# A nanobody against UPF0102 protein ENK29_02220

The target is UPF0102 protein ENK29_02220 from Gammaproteobacteria.

Target sequence: MERAVPSPSQAAGRKAEDLACDHLRARGLTCLARNFRCRQGEIDLVMKEGDTIVFVEVRARRGTRFGSAEESIDWRKQRKIVATARHFLHIRRLYSCAARFDVITLSGNEDRTRIRWIRDAFTAG

Starting nanobody, numbered sequentially: EVQLVESGGGLVQTGDSLRLSCAASGSFFSGNVSAWFRQAPGKQRELVARVTSSGTEWYADFAKVRFTISRDTAKQTVYLQMSSLRPEDTAVYYCAVVTEWGSYWGQGTQVTVSS

The structures and outcomes here are computed predictions, plausible but never checked by measurement.

## The CDR3 backbone and the CDR2 arginine

The first variant carries p.Ser103Thr in CDR3, where the serine forms a backbone-to-backbone hydrogen bond with Thr113 on a target strand. It scores far below the starting design, and the model cannot place it reliably on the target. Threonine could make the same backbone bond, so its extra methyl group may be crowding a tight spot.

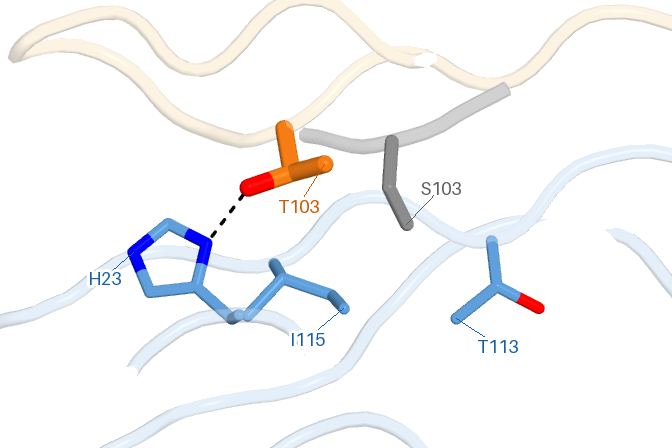
The p.Ser103Thr site with target His23, Thr113 and Ile115; close-ups show the old side chain in gray, the new one in orange and target residues in blue. These views use one predicted model apiece and draw its polar contacts as dashes; the text follows the consensus of the predictions, so the two can differ.

In CDR2, p.Arg50Leu replaces an arginine that rests against Ala26 of the target helix and hydrogen-bonds to its backbone. Predicted affinity falls steeply, and no dependable complex emerges. Leucine is shorter and has no side-chain donor, so it probably cannot anchor this end of the helix.

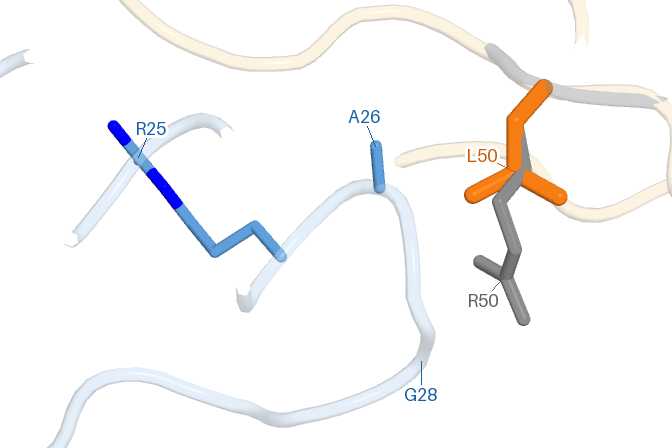
The p.Arg50Leu site with target Arg25, Ala26 and Gly28.

## The loops around the target helix and strand

The next variant combines p.Ser30Gly, p.Val33Ile and p.Trp101Tyr. In CDR1, Ser30 has no lasting target contact and Val33 only grazes target Ala26, while Trp101 in CDR3 pairs its backbone with target Ile115. The combination scores above the start and becomes the best design so far. Gly30 stays clear of the target, Tyr101 keeps the backbone bond, and Ile33 now packs against target Arg27. Isoleucine's extra reach may help, but the three effects cannot be separated.

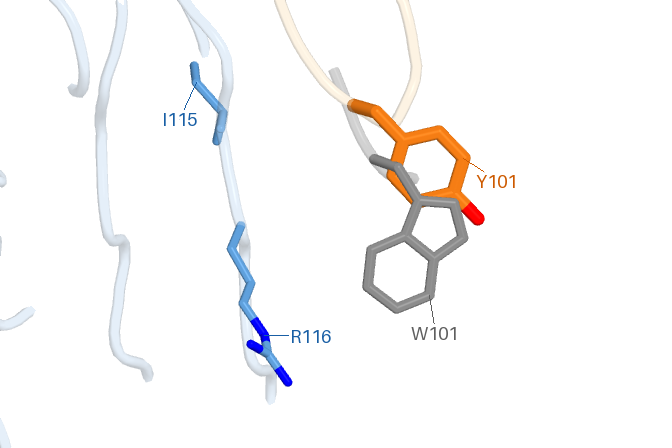
The p.Trp101Tyr site with target Ile115 and Arg116.

On that background come p.Ser53Pro, at a CDR2 position with no stable target contact, and p.Thr99Asn, at a CDR3 position that brushes target His23 and Arg27. Computed binding goes up, and both mutations are carried forward. Neither position changes its contacts, although the binder's framework Phe37 now packs against target Ala26. A subtle change in loop shape is possible, but the contacts offer no firm explanation.

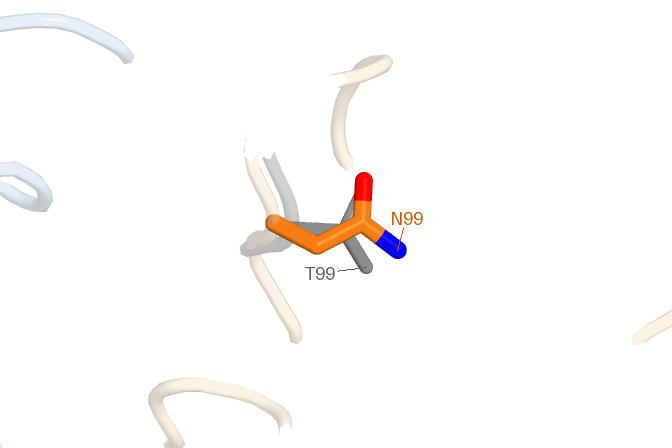
The p.Thr99Asn site, with no target residue near enough to be drawn.

Three CDR3 mutations follow together: p.Tyr101Met, p.Ser103Asn and p.Tyr104Phe. The original residues bond through their backbones to target Ile115 and Thr113 and pack against target Arg112, respectively. This set is predicted to be severely damaging, leaving the binding mode uncertain. Enlarging residue 103 is a suspect, given the threonine result, though this variant cannot single it out.

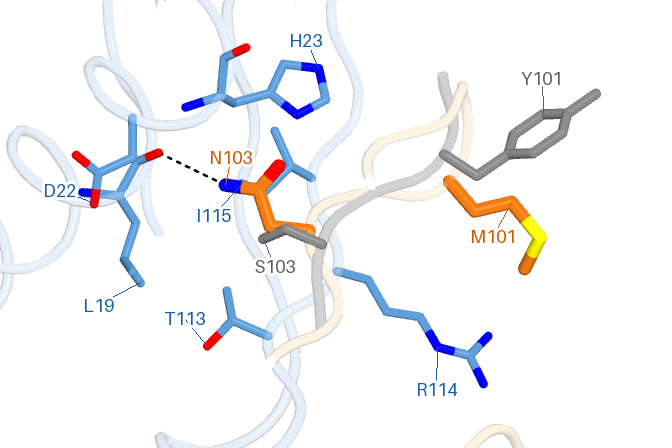
The p.Ser103Asn and p.Tyr101Met sites with target residues including His23, Thr113 and Ile115.

Pairing p.Arg50Ser with p.Ser103Thr alters the residues that hydrogen-bond to the backbones of target Ala26 and Thr113. The variant scores far below the best design so far and finds no convincing placement. Thr103 was enough to do this in the starting design, so little can be learned about Ser50.

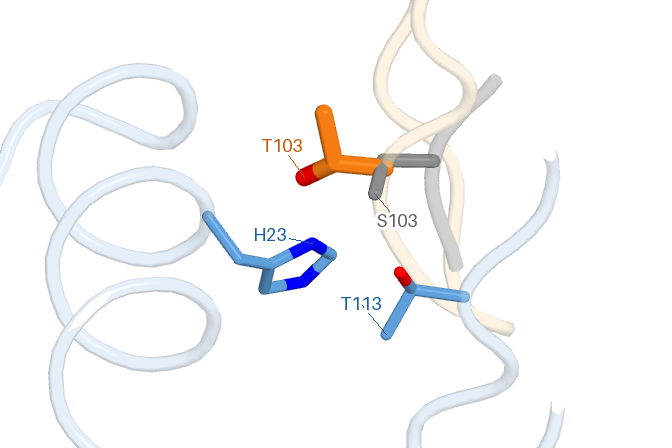
The p.Ser103Thr site with target His23 and Thr113.

Next, p.Tyr101Met is made alone, at the residue whose backbone pairs with target Ile115. It is predicted to be tolerated, with no clear gain, so Tyr101 stays. Methionine keeps the backbone bond, and the binder's Glu1 picks up packing and a salt bridge with target Arg112. An aromatic ring seems unnecessary at 101, which points to the other two mutations in the earlier CDR3 triple.

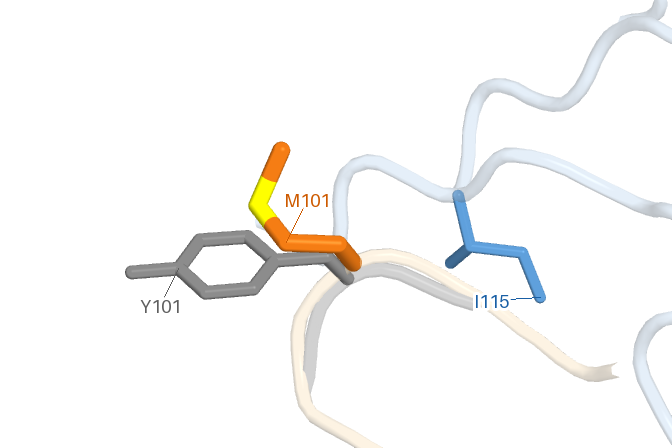
The p.Tyr101Met site with target Ile115.

The mutations p.Ser103Arg and p.Tyr104Asp put opposite charges in place of the serine bonded to target Thr113 and the tyrosine lying against target Arg112. Computed binding goes down sharply, with no trustworthy complex to inspect. Aspartate might in principle pair with that target arginine, but any benefit could be swamped by bulk at 103 or by the loss of tyrosine's packing.

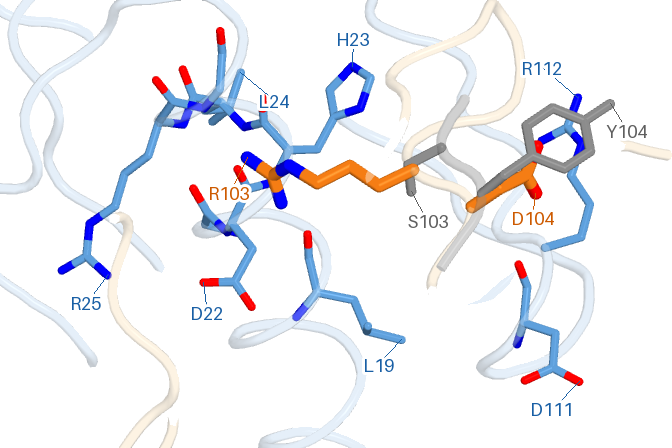
The p.Ser103Arg and p.Tyr104Asp sites with target residues including Asp22, His23, Asp111 and Arg112.

Another variant introduces p.Ile33Phe, p.Val98Phe and p.Tyr104Phe. Ile33 touches target Arg27, Val98 nestles against target His23, Ala26 and Arg27, and Tyr104 contacts target Arg112. Together they are predicted to impair binding greatly, and the model settles on no reliable arrangement. Rings at 33 and 98 may overfill the space beside the helix, although a role for the missing hydroxyl at 104 cannot be excluded.

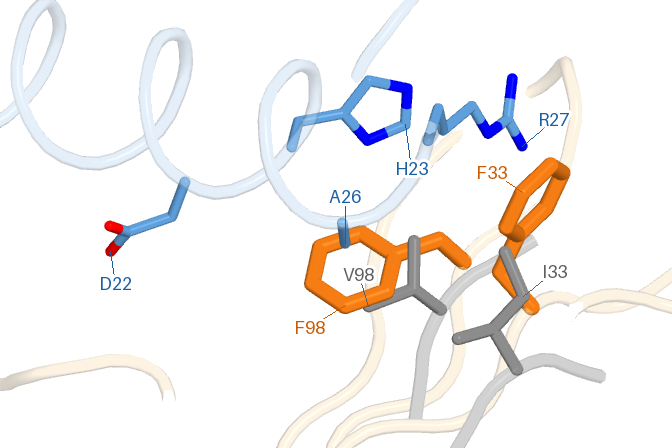
The p.Val98Phe and p.Ile33Phe sites with target Asp22, His23, Ala26 and Arg27.

## CDR3 side chains and the end of the helix

With p.Tyr104Arg, a positive side chain replaces the ring that packs against target Arg112. Predicted affinity is essentially unchanged, and the tyrosine is retained. Arg104 still packs there despite the like charges. The binder's Glu1 gains a salt bridge to target Arg112, while its Phe37 loses contact with target Ala26. Arginine's long side chain and flat tip may stand in for the ring, with the glutamate offsetting some repulsion.

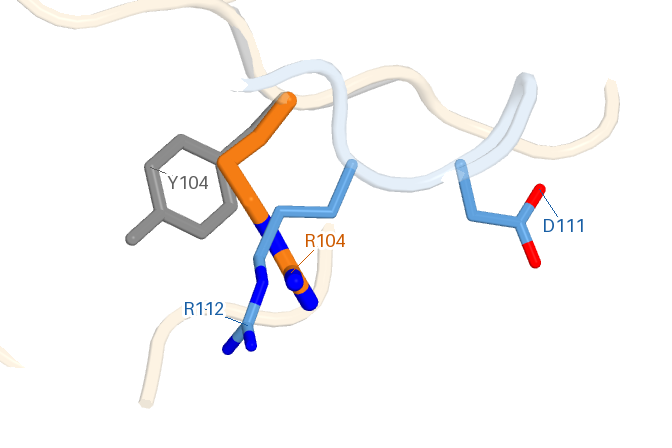
The p.Tyr104Arg site with target Asp111 and Arg112.

The combination of p.Arg50His, p.Tyr101Phe and p.Tyr104Lys changes the residues that meet target Ala26, Ile115 and Arg112, respectively. It scores far below the best design so far, without a credible binding mode. Since 101 and 104 have each accepted a substitution, histidine's shorter reach at 50 is the likeliest cause, though it is not tested alone.

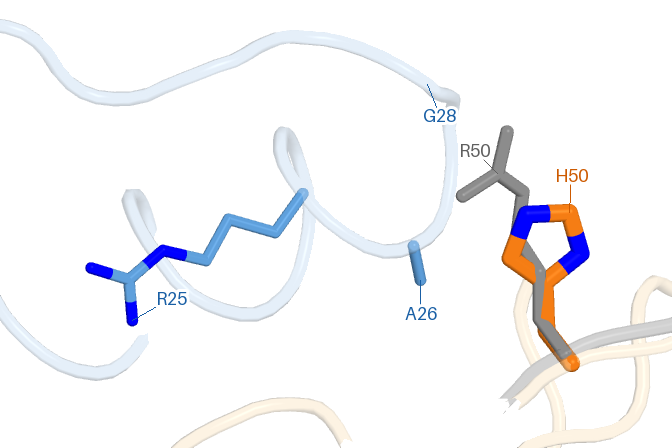
The p.Arg50His site with target Arg25, Ala26 and Gly28.

Taken singly, p.Ser103Arg swaps the small residue paired with target Thr113 for a long, charged one. Predicted affinity falls drastically, and the nanobody's position becomes uncertain. There is probably too little room between the target's strand and helix. This mutation could by itself account for the result of its earlier pairing with Asp104.

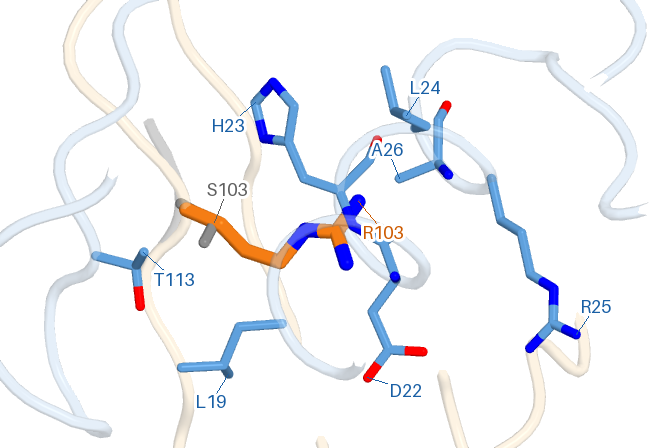
The p.Ser103Arg site with target residues including Leu19, Asp22, His23 and Thr113.

One position earlier, p.Gly102Met adds a side chain where glycine only skims target His23, Thr113, Arg114 and Ile115. The mutation is predicted to be advantageous and joins the best design so far. Met102 packs along target Arg112, Thr113 and Arg114, while the binder's Arg50 gives up its hydrogen bond to target Ala26 and bonds to the backbone of target Arg25. Neighbouring side chains in a strand point opposite ways, so 102 plausibly has room that 103 lacks. Flexible methionine can cover the nonpolar stems of the target arginines without adding charge.

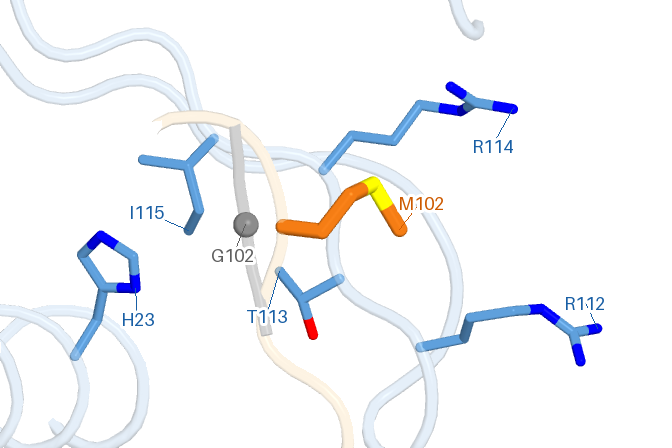
The p.Gly102Met site with target His23, Arg112, Thr113, Arg114 and Ile115.

With Met102 in place, p.Ser103Asn is tried alone at the residue bonded to target Thr113. Computed binding goes down plainly, so serine stays. Asn103 keeps the backbone bond, hydrogen-bonds to target His23 and packs against target His23 and Ile115. The binder's Arg50 regains its bond to target Ala26, but its Phe37 loses contact with that alanine. The added contacts bring no net benefit, perhaps because fitting the larger side chain shifts the nanobody on the helix.

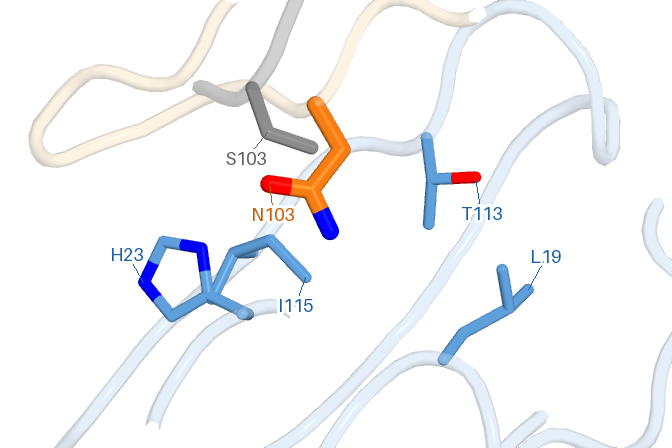
The p.Ser103Asn site with target Leu19, His23, Thr113 and Ile115.

The mutation p.Tyr101Glu places an acid at the position that pairs with the backbone of target Ile115. The variant scores about level with the best design so far and is not adopted. Glu101 preserves the backbone bond and adds a salt bridge to target Arg114, while the binder's Val98 loses its packing on target His23. An exposed salt bridge may be worth little, or the lost packing may cancel it.

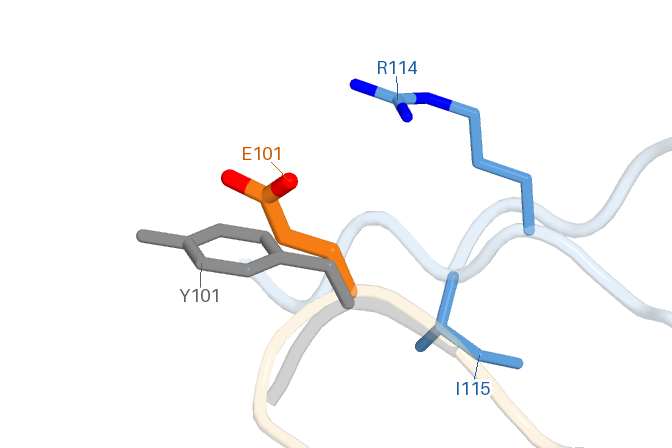
The p.Tyr101Glu site with target Arg114 and Ile115.

In the pair p.Arg50Phe and p.Ser103Arg, the first replaces the arginine that bonds to the backbone of target Arg25 and leans on target Ala26, and the second replaces the partner of target Thr113. The pair is predicted to impair binding severely, and no well-defined complex results. Phenylalanine cannot donate that hydrogen bond, but Arg103 alone was already very damaging, so the ring's own effect is unknown.

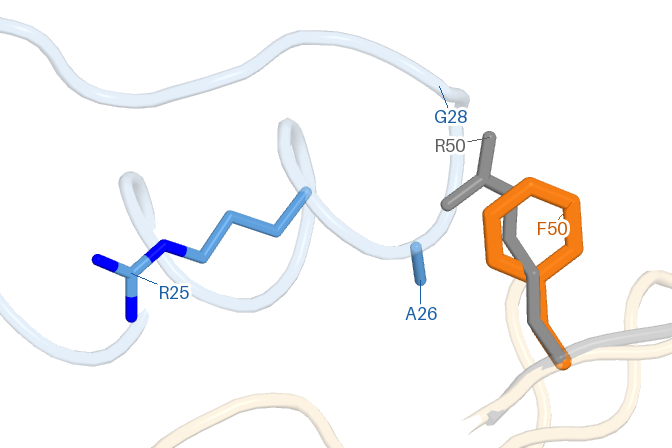
The p.Arg50Phe site with target Arg25, Ala26 and Gly28.

## The interface as a whole

The best design overall carries p.Ser30Gly, p.Val33Ile, p.Ser53Pro, p.Thr99Asn, p.Trp101Tyr and p.Gly102Met. It scores far above the start, and its interface is modelled with confidence.

Final sequence: EVQLVESGGGLVQTGDSLRLSCAASGSFFGGNISAWFRQAPGKQRELVARVTPSGTEWYADFAKVRFTISRDTAKQTVYLQMSSLRPEDTAVYYCAVVNEYMSYWGQGTQVTVSS

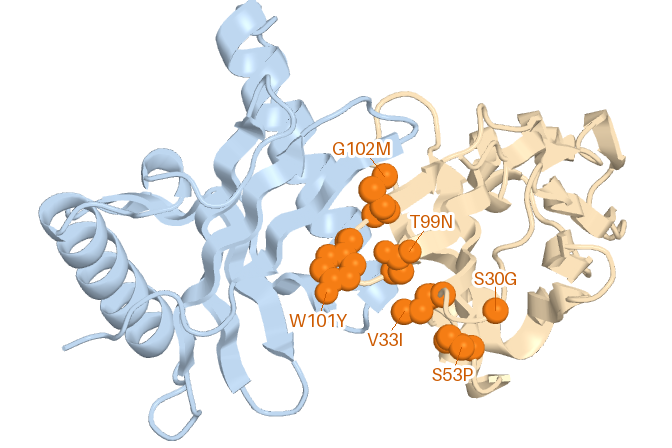
The final complex, with the target in pale blue, the binder in pale orange and side chains that differ from the start as orange spheres.

The predictions favor a binder that pairs CDR3 with the target's strand while covering the adjacent helix. Binder residues 101, 103 and 105 make backbone bonds to target Ile115, Thr113 and Asp111. Along this stretch, the model prefers small serine at 103 and methionine over glycine at 102. Position 101 accepts aromatic, aliphatic or acidic side chains, and 104 accepts tyrosine or arginine against target Arg112.

On the helix, the favored arrangement keeps binder Arg50 as a long hydrogen-bond donor to the target backbone, with compact hydrophobic residues at 33 and 98. The framework contacts remain untested by mutation: Phe37, Leu47 and Trp105 pack on the helix, Arg45 and Glu1 form salt bridges with target Asp22 and Arg112, and Gln44 hydrogen-bonds to target Arg34.

The predictions argue most clearly against enlarging Ser103. They also discourage replacing Arg50 and, less certainly, placing aromatic rings at 33 and 98 together.